User: The target is a leucine-rich repeat domain-containing protein from Treponema sp.

Target sequence: ISVLGNEELPVNHLEFIRCPKLEDLEEFPSKFPNLTYLKFDHCKNIKDYSPLAKLKNLEELHIFESAPIADFSFLREMEKLSSVRIFKTKVIASDTTILDEIPAKVELCLTD

Starting minibinder: QKFHIKDLSLDLDLEEIILAIEEFEIFDPEDPDYYEYIIEDGKIIYLLYDKEDDRYLLFTIYIDENGKIKKIILDFGEEEEEQ

The predicted pose of the binder on its target:
Amino acid sequence: ISVLGNEELPVNHLEFIRCPKLEDLEEFPSKFPNLTYLKFDHCKNIKDYSPLAKLKNLEELHIFESAPIADFSFLREMEKLSSVRIFKTKVIASDTTILDEIPAKVELCLTD
Amino acid sequence: QKFHIKDLSLDLDLEEIILAIEEFEIFDPEDPDYYEYIIEDGKIIYLLYDKEDDRYLLFTIYIDENGKIKKIILDFGEEEEEQ
Repeated sequence: ISVLGNEELPVNHLEFIRCPKLEDLEEFPSKFPNLTYLKFDHCKNIKDYSPLAKLKNLEELHIFESAPIADFSFLREMEKLSSVRIFKTKVIASDTTILDEIPAKVELCLTD
Repeated sequence: QKFHIKDLSLDLDLEEIILAIEEFEIFDPEDPDYYEYIIEDGKIIYLLYDKEDDRYLLFTIYIDENGKIKKIILDFGEEEEEQ
């Protein structure tokens, strides 16, 4: 019964703009399994990006002026990811070596 | 621009769209305050009022030529407070 909810949204492209109430991403993989493009813009209260690791079809991830990124390890599991853009978003992760190791093109612009 | 839509090809997916909005807790499904929608070539634009935050949500749904939902943009529209 709950399985039907996982396949009701065949959306490929999803953008959240100015969404302060968006905090928890745990349900994204089950609700949007077919996403190829995901963008957060001015989403200042996202608590943890790690649930995005389960978006196995994601090709483009854009994080613009959004909640700080504390850990990049979720990117390692995203095998179809080809482009990551992180603009005007604070990076507090202590280990950024994964950005050099993934096949995706990473564009990082941290203007403080 | 505001429409009352009679397009049968779109009505079949409205409950799915509303469920998606409810899953993100943008609205109370038991007490919807206000919404309008507009159909323009290939997209449905909802203007929804978020009672809890006292602001509007612009919810744009792009539908391909086969009637399949491909793209969703959720925008809470607070640019005016910046400047």

Model: All structures and binding effects here come from a model, so experiments might show something different.

User: What does p.Lys70Arg do in the binder's fourth strand?

Model: The backbone of Lys70 hydrogen-bonds with target Asn12 and His13. The mutation is predicted to be harmless. Arginine keeps those bonds and adds one to target Pro10's backbone, but the binder moves and its Glu16 leaves target Leu9, perhaps offsetting the gain. The starting sequence remains the working design.

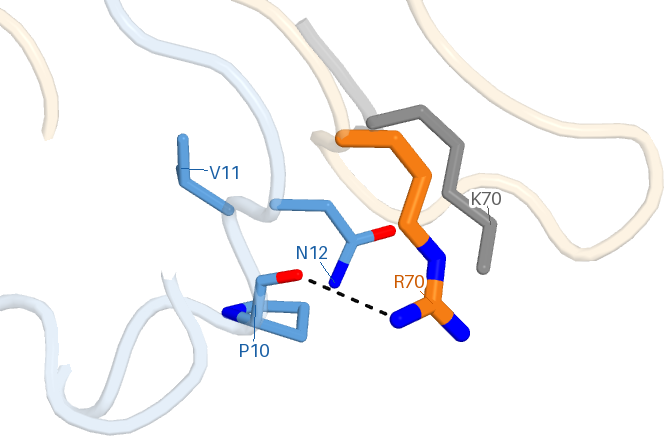
p.Lys70Arg near target Pro10, Val11 and Asn12, with the old side chain gray, the new one orange and target residues blue. Only one of the repeated predictions is pictured each time, with dashes for its possible hydrogen bonds; only those that persist from model to model count as bonds in the text.

User: What about p.Lys70His with p.Leu74Glu?

Model: Both positions pair with the target's backbone, Lys70 at Asn12 and His13, and Leu74 at Glu15 and Ile17. Leu74 also rests against target Phe16. This mutant is disfavored by the calculation, and no reliable binding arrangement emerges. A charge beside that aromatic ring may be costly, though the mutations aren't tested separately.

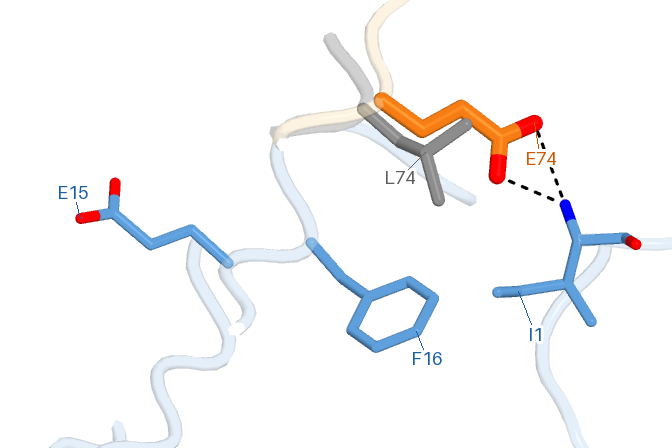
p.Leu74Glu with target Ile1, Glu15 and Phe16.

User: And p.Glu79Asp?

Model: Glu79 sits in a binder loop without lasting target contact. Shortening it is computed to be neutral. Aspartate finds no partner either, although the binder shifts and its Glu16 loses target Leu9. The working design stays.

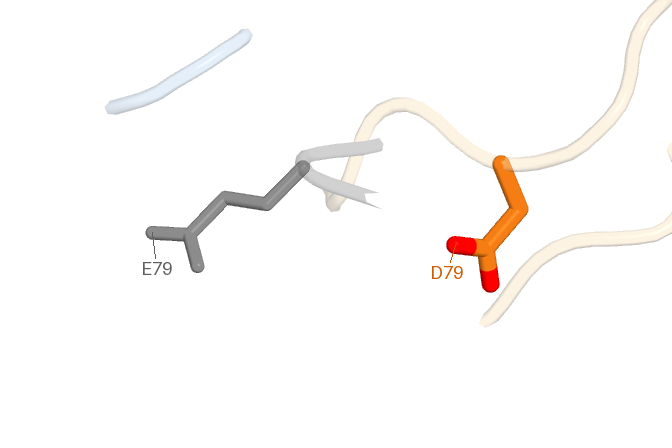
p.Glu79Asp, with the old binder overlaid on the new pose and no target residue close enough to draw.

User: What happens with p.Glu25Leu?

Model: Glu25, in the binder's first helix, only grazes target Lys21. The change is predicted to improve binding and enters the working design. Leucine settles against target Phe16 and Leu22, probably covering a greasy patch that suits glutamate poorly. Binder Ile21, Phe76 and Gly77 gain contacts with target Phe32, Pro20 and Arg18, respectively, while binder Lys70 loses its backbone bonds.

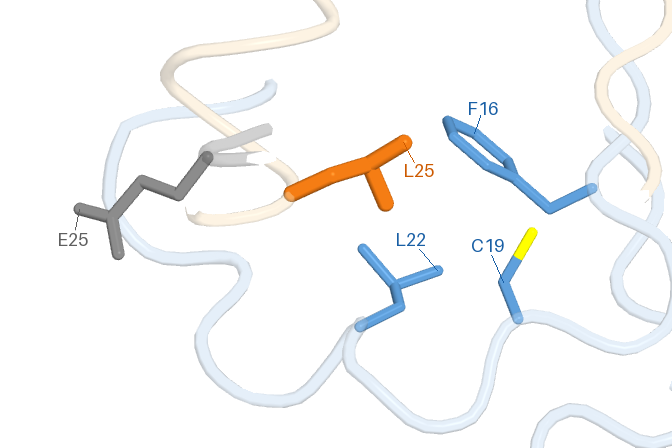
p.Glu25Leu with target Phe16, Cys19 and Leu22, the old binder overlaid on the new pose.

User: How does p.Leu25Gln with p.Asp75Ser fare?

Model: Leu25 covers that patch, while Asp75, in the fourth strand, touches target Ile17 and forms a salt bridge with Arg18. The pair is expected to hurt. Glutamine merely brushes target Lys21, leaving Phe16 and Leu22 to binder Ile26, and serine loses the bridge and most contact with Ile17. Making position 25 polar again is a plausible cause, but either mutation could contribute.

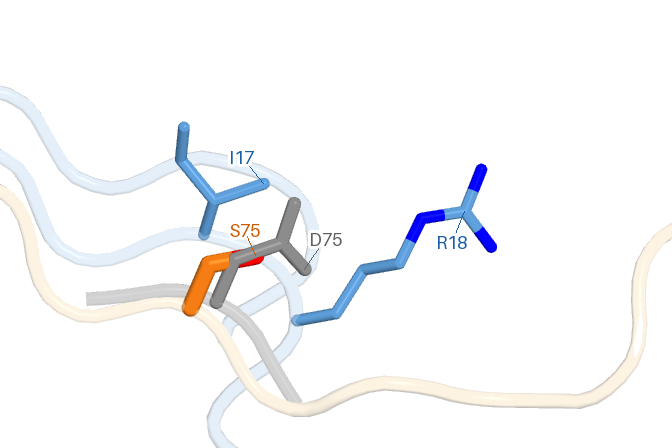
p.Asp75Ser with target Ile17 and Arg18.

User: What about p.Phe24Pro?

Model: Binder Phe24 nestles among target Phe16, Leu22, Leu25 and Phe28. Proline is predicted to be harmful, and the model cannot place this mutant with confidence. It likely removes much of the hydrophobic contact and, lacking a backbone NH, disturbs the helix.

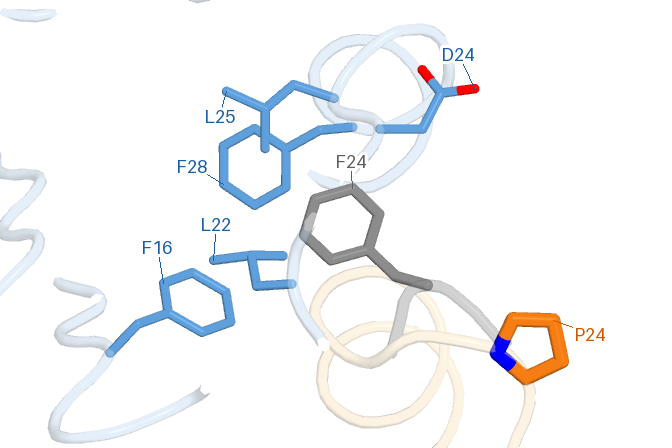
p.Phe24Pro overlaid on the earlier pose, with target Phe16, Leu22, Leu25 and Phe28.

User: And p.Leu74His alone?

Model: Leu74 lies against target Phe16, within the strand pairing. Histidine is computed to be strongly unfavorable, leaving the complex uncertain. Together with the earlier glutamate mutant, this suggests that the site tolerates polar side chains poorly.

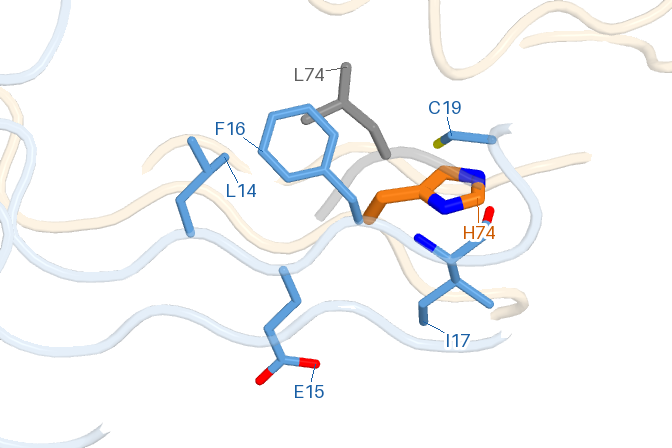
p.Leu74His with target Leu14, Glu15, Phe16, Ile17 and Cys19.

User: What do p.Phe24Leu and p.Leu74Val do together?

Model: Both binder residues touch target Phe16, and Phe24 also meets target Leu22, Leu25 and Phe28. The calculation favors this mutant, which becomes the working design. Leu24 contacts target Phe28, Lys31 and Phe32, Val74 keeps the backbone bonds and Phe16, and binder Leu25 reaches target Cys19. Smaller hydrophobic residues may fit more snugly, and valine suits strands, but neither mutation can be credited alone.

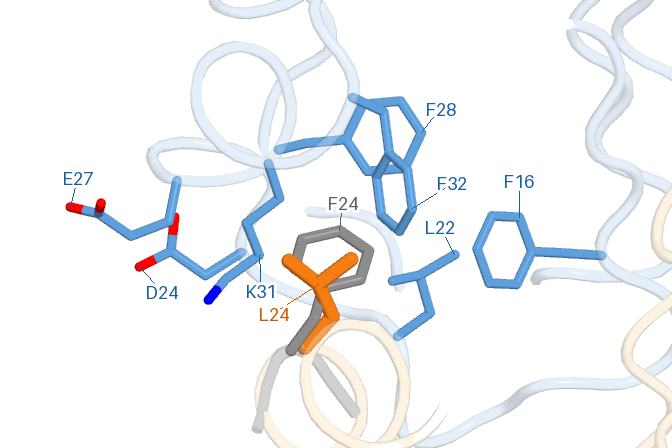
p.Phe24Leu with target Phe16, Leu22, Phe28, Lys31 and Phe32.

User: How about p.Ile72Val?

Model: Binder Ile72 touches target Val11 and Leu14 and pairs with the backbone of His13 and Glu15. Valine is expected to make little difference, so it isn't kept. Those contacts persist, probably because the shape is similar, and binder Lys70 regains its backbone bonds.

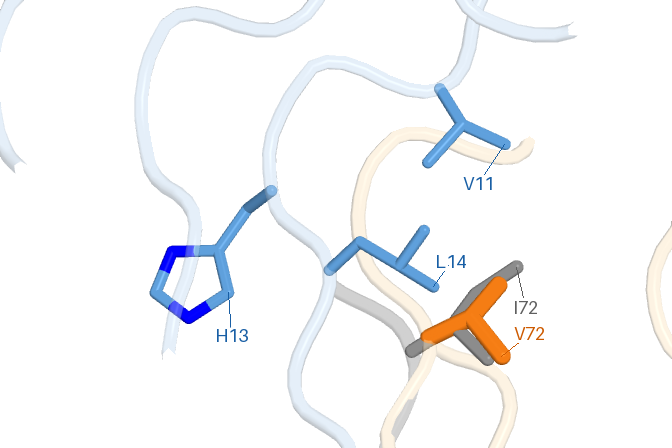
p.Ile72Val with target Val11, His13 and Leu14.

User: And p.Leu24Asp with p.Glu78Phe?

Model: Leu24 meets target Phe28, Lys31 and Phe32, whereas Glu78, in the fourth strand, only skims target Arg18. The combination is predicted to impair binding. Asp24 disengages, and Phe78 still only skims Arg18. The binder shifts, regaining Lys70's backbone bonds but losing helix contacts with target Val11, Lys31 and Phe32. A charge facing aromatic residues is the likelier culprit, though it isn't isolated.

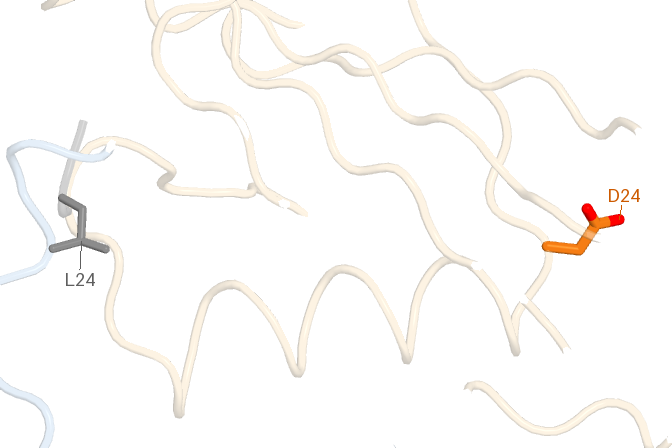
p.Leu24Asp, with the old binder overlaid on the new pose and no target residue within drawing range.

User: What does p.Leu14Gln do?

Model: The binder's Leu14, in the first helix, has no consistent target partner. Replacing it is computed to be unfavorable. Glutamine has none either, and binder Lys70 gains a backbone bond to target Asn12, so contacts don't explain the result. The leucine may support the binder's own fold.

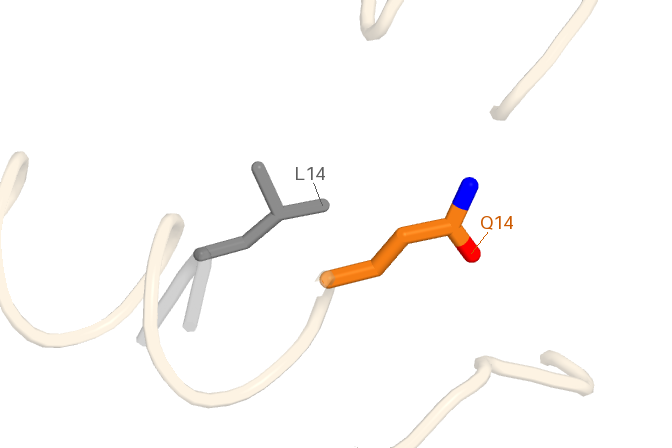
p.Leu14Gln, with the old binder overlaid on the new pose and no target residue near enough to show.

User: What about p.Ile69Leu with p.Asp75Ala?

Model: Ile69, in a binder loop, lightly touches target Pro10, and Asp75 contacts target Ile17 and Arg18. These mutations are expected to help, and both join the working design. Leu69 now leans on target Val11, which binder Ile72 releases. Ala75 hardly reaches Ile17, and the salt bridges to target Arg18 and, from binder Asp50 and Asp53, to target Lys21 disappear. The new hydrophobic contact may matter, though credit can't be divided. The bridges appear dispensable, which also points toward glutamine as the problem in the earlier Gln25 and Ser75 mutant.

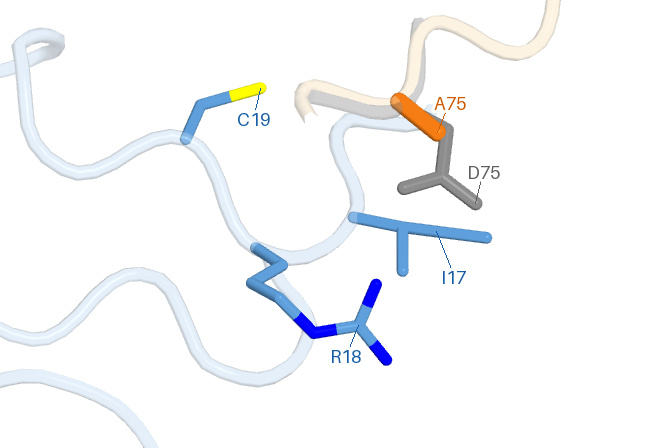
p.Asp75Ala with target Ile17, Arg18 and Cys19.

User: And p.Leu12Phe?

Model: Leu12, in a binder loop, makes glancing contact with target Pro10. Phenylalanine is predicted to be helpful and is carried forward. It touches Pro10 just as lightly, so the contacts offer no explanation.

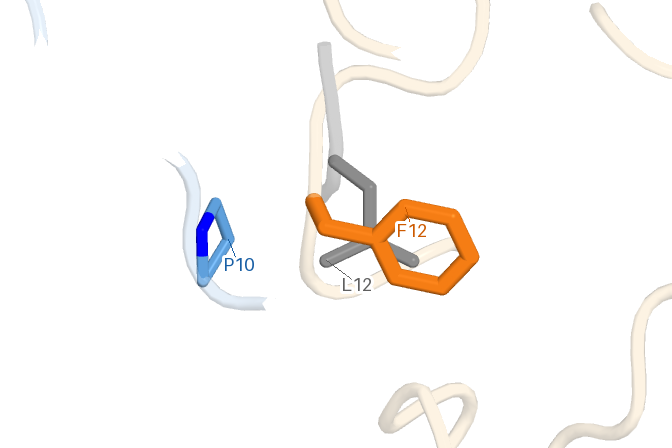
p.Leu12Phe with target Pro10.

User: How does p.Ile72Leu fare?

Model: Ile72 now touches target Leu14 and still pairs with His13 and Glu15. Leucine is disfavored by the calculation. It keeps these contacts, and binder Ala75 even gains target Ile17. Since valine is tolerated, the strand may prefer a side chain that branches next to the backbone, as valine and isoleucine do.

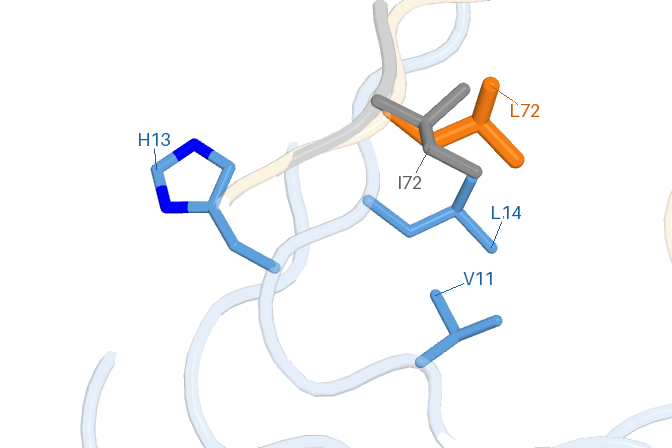
p.Ile72Leu with target Val11, His13 and Leu14.

User: What happens with p.Lys70Tyr?

Model: In the working design, Lys70 only brushes target His13. Tyrosine is expected to hurt considerably. It forms backbone bonds with target Asn12 and His13, but the binder docks differently. Given that arginine is tolerated earlier, this position may prefer a flexible, positive side chain to a ring.

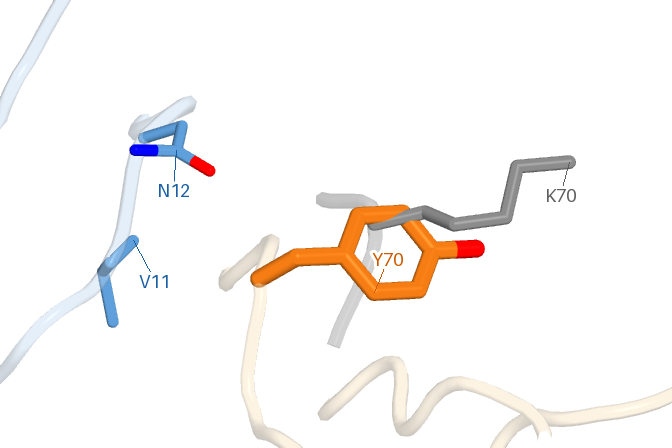
p.Lys70Tyr with target Val11 and Asn12.

User: And p.Glu16Lys?

Model: Glu16, in the binder's first helix, rests on target Leu9, near the like-charged Glu7. Reversing its charge is predicted to impair binding severely. Lysine holds no stable contact, binder Leu24 loses target Phe16 and Leu22, and binder Leu25 loses Phe16. Glutamate may help position the helix, outweighing any repulsion.

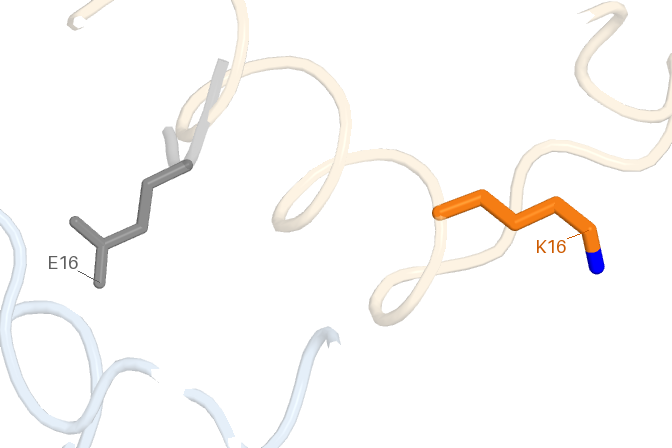
p.Glu16Lys, with the old binder overlaid on the new pose and no target residue close enough to appear.

User: Which design is best overall?

Model: The working design carrying p.Leu12Phe, p.Phe24Leu, p.Glu25Leu, p.Ile69Leu, p.Leu74Val and p.Asp75Ala. It is predicted to bind far better than the start, with a confidently modelled interface.

Final sequence: QKFHIKDLSLDFDLEEIILAIEELLIFDPEDPDYYEYIIEDGKIIYLLYDKEDDRYLLFTIYIDENGKLKKIIVAFGEEEEEQ

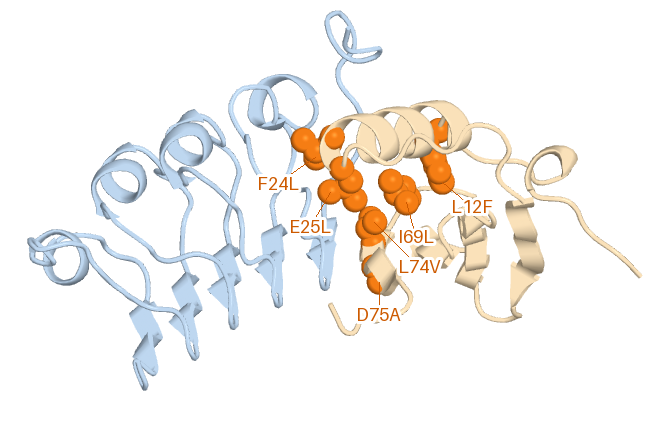
The final complex, with the target pale blue, the binder pale orange and side chains that differ from the start as orange spheres.

User: So what does this target want from a binder?

Model: The predictions favor strand pairing alongside a hydrophobic helix face. Binder positions 72, 74 and 76 hydrogen-bond to the target backbone from His13 to Arg18. Isoleucine or valine suits 72, valine or leucine suits 74, and Phe76 covers target Cys19 and Pro20. Between them, binder Lys71 and Ile73 rest on target His13, Glu15 and Ile17.

On the helix, the calculation favors leucines at 24 and 25, covering target Phe16, Cys19, Leu22 and Phe28, with binder Ile17 and Ile21 meeting target Leu9, Val11 and Phe32. It also favors keeping binder Leu14 and Glu16, and having Phe12 and Leu69 in the loops.

The predictions argue against polar or charged residues at 24, 25 and 74, proline at 24, leucine at 72, tyrosine at 70 and lysine at 16. Peripheral salt bridges seem to matter less than keeping the hydrophobic patch covered.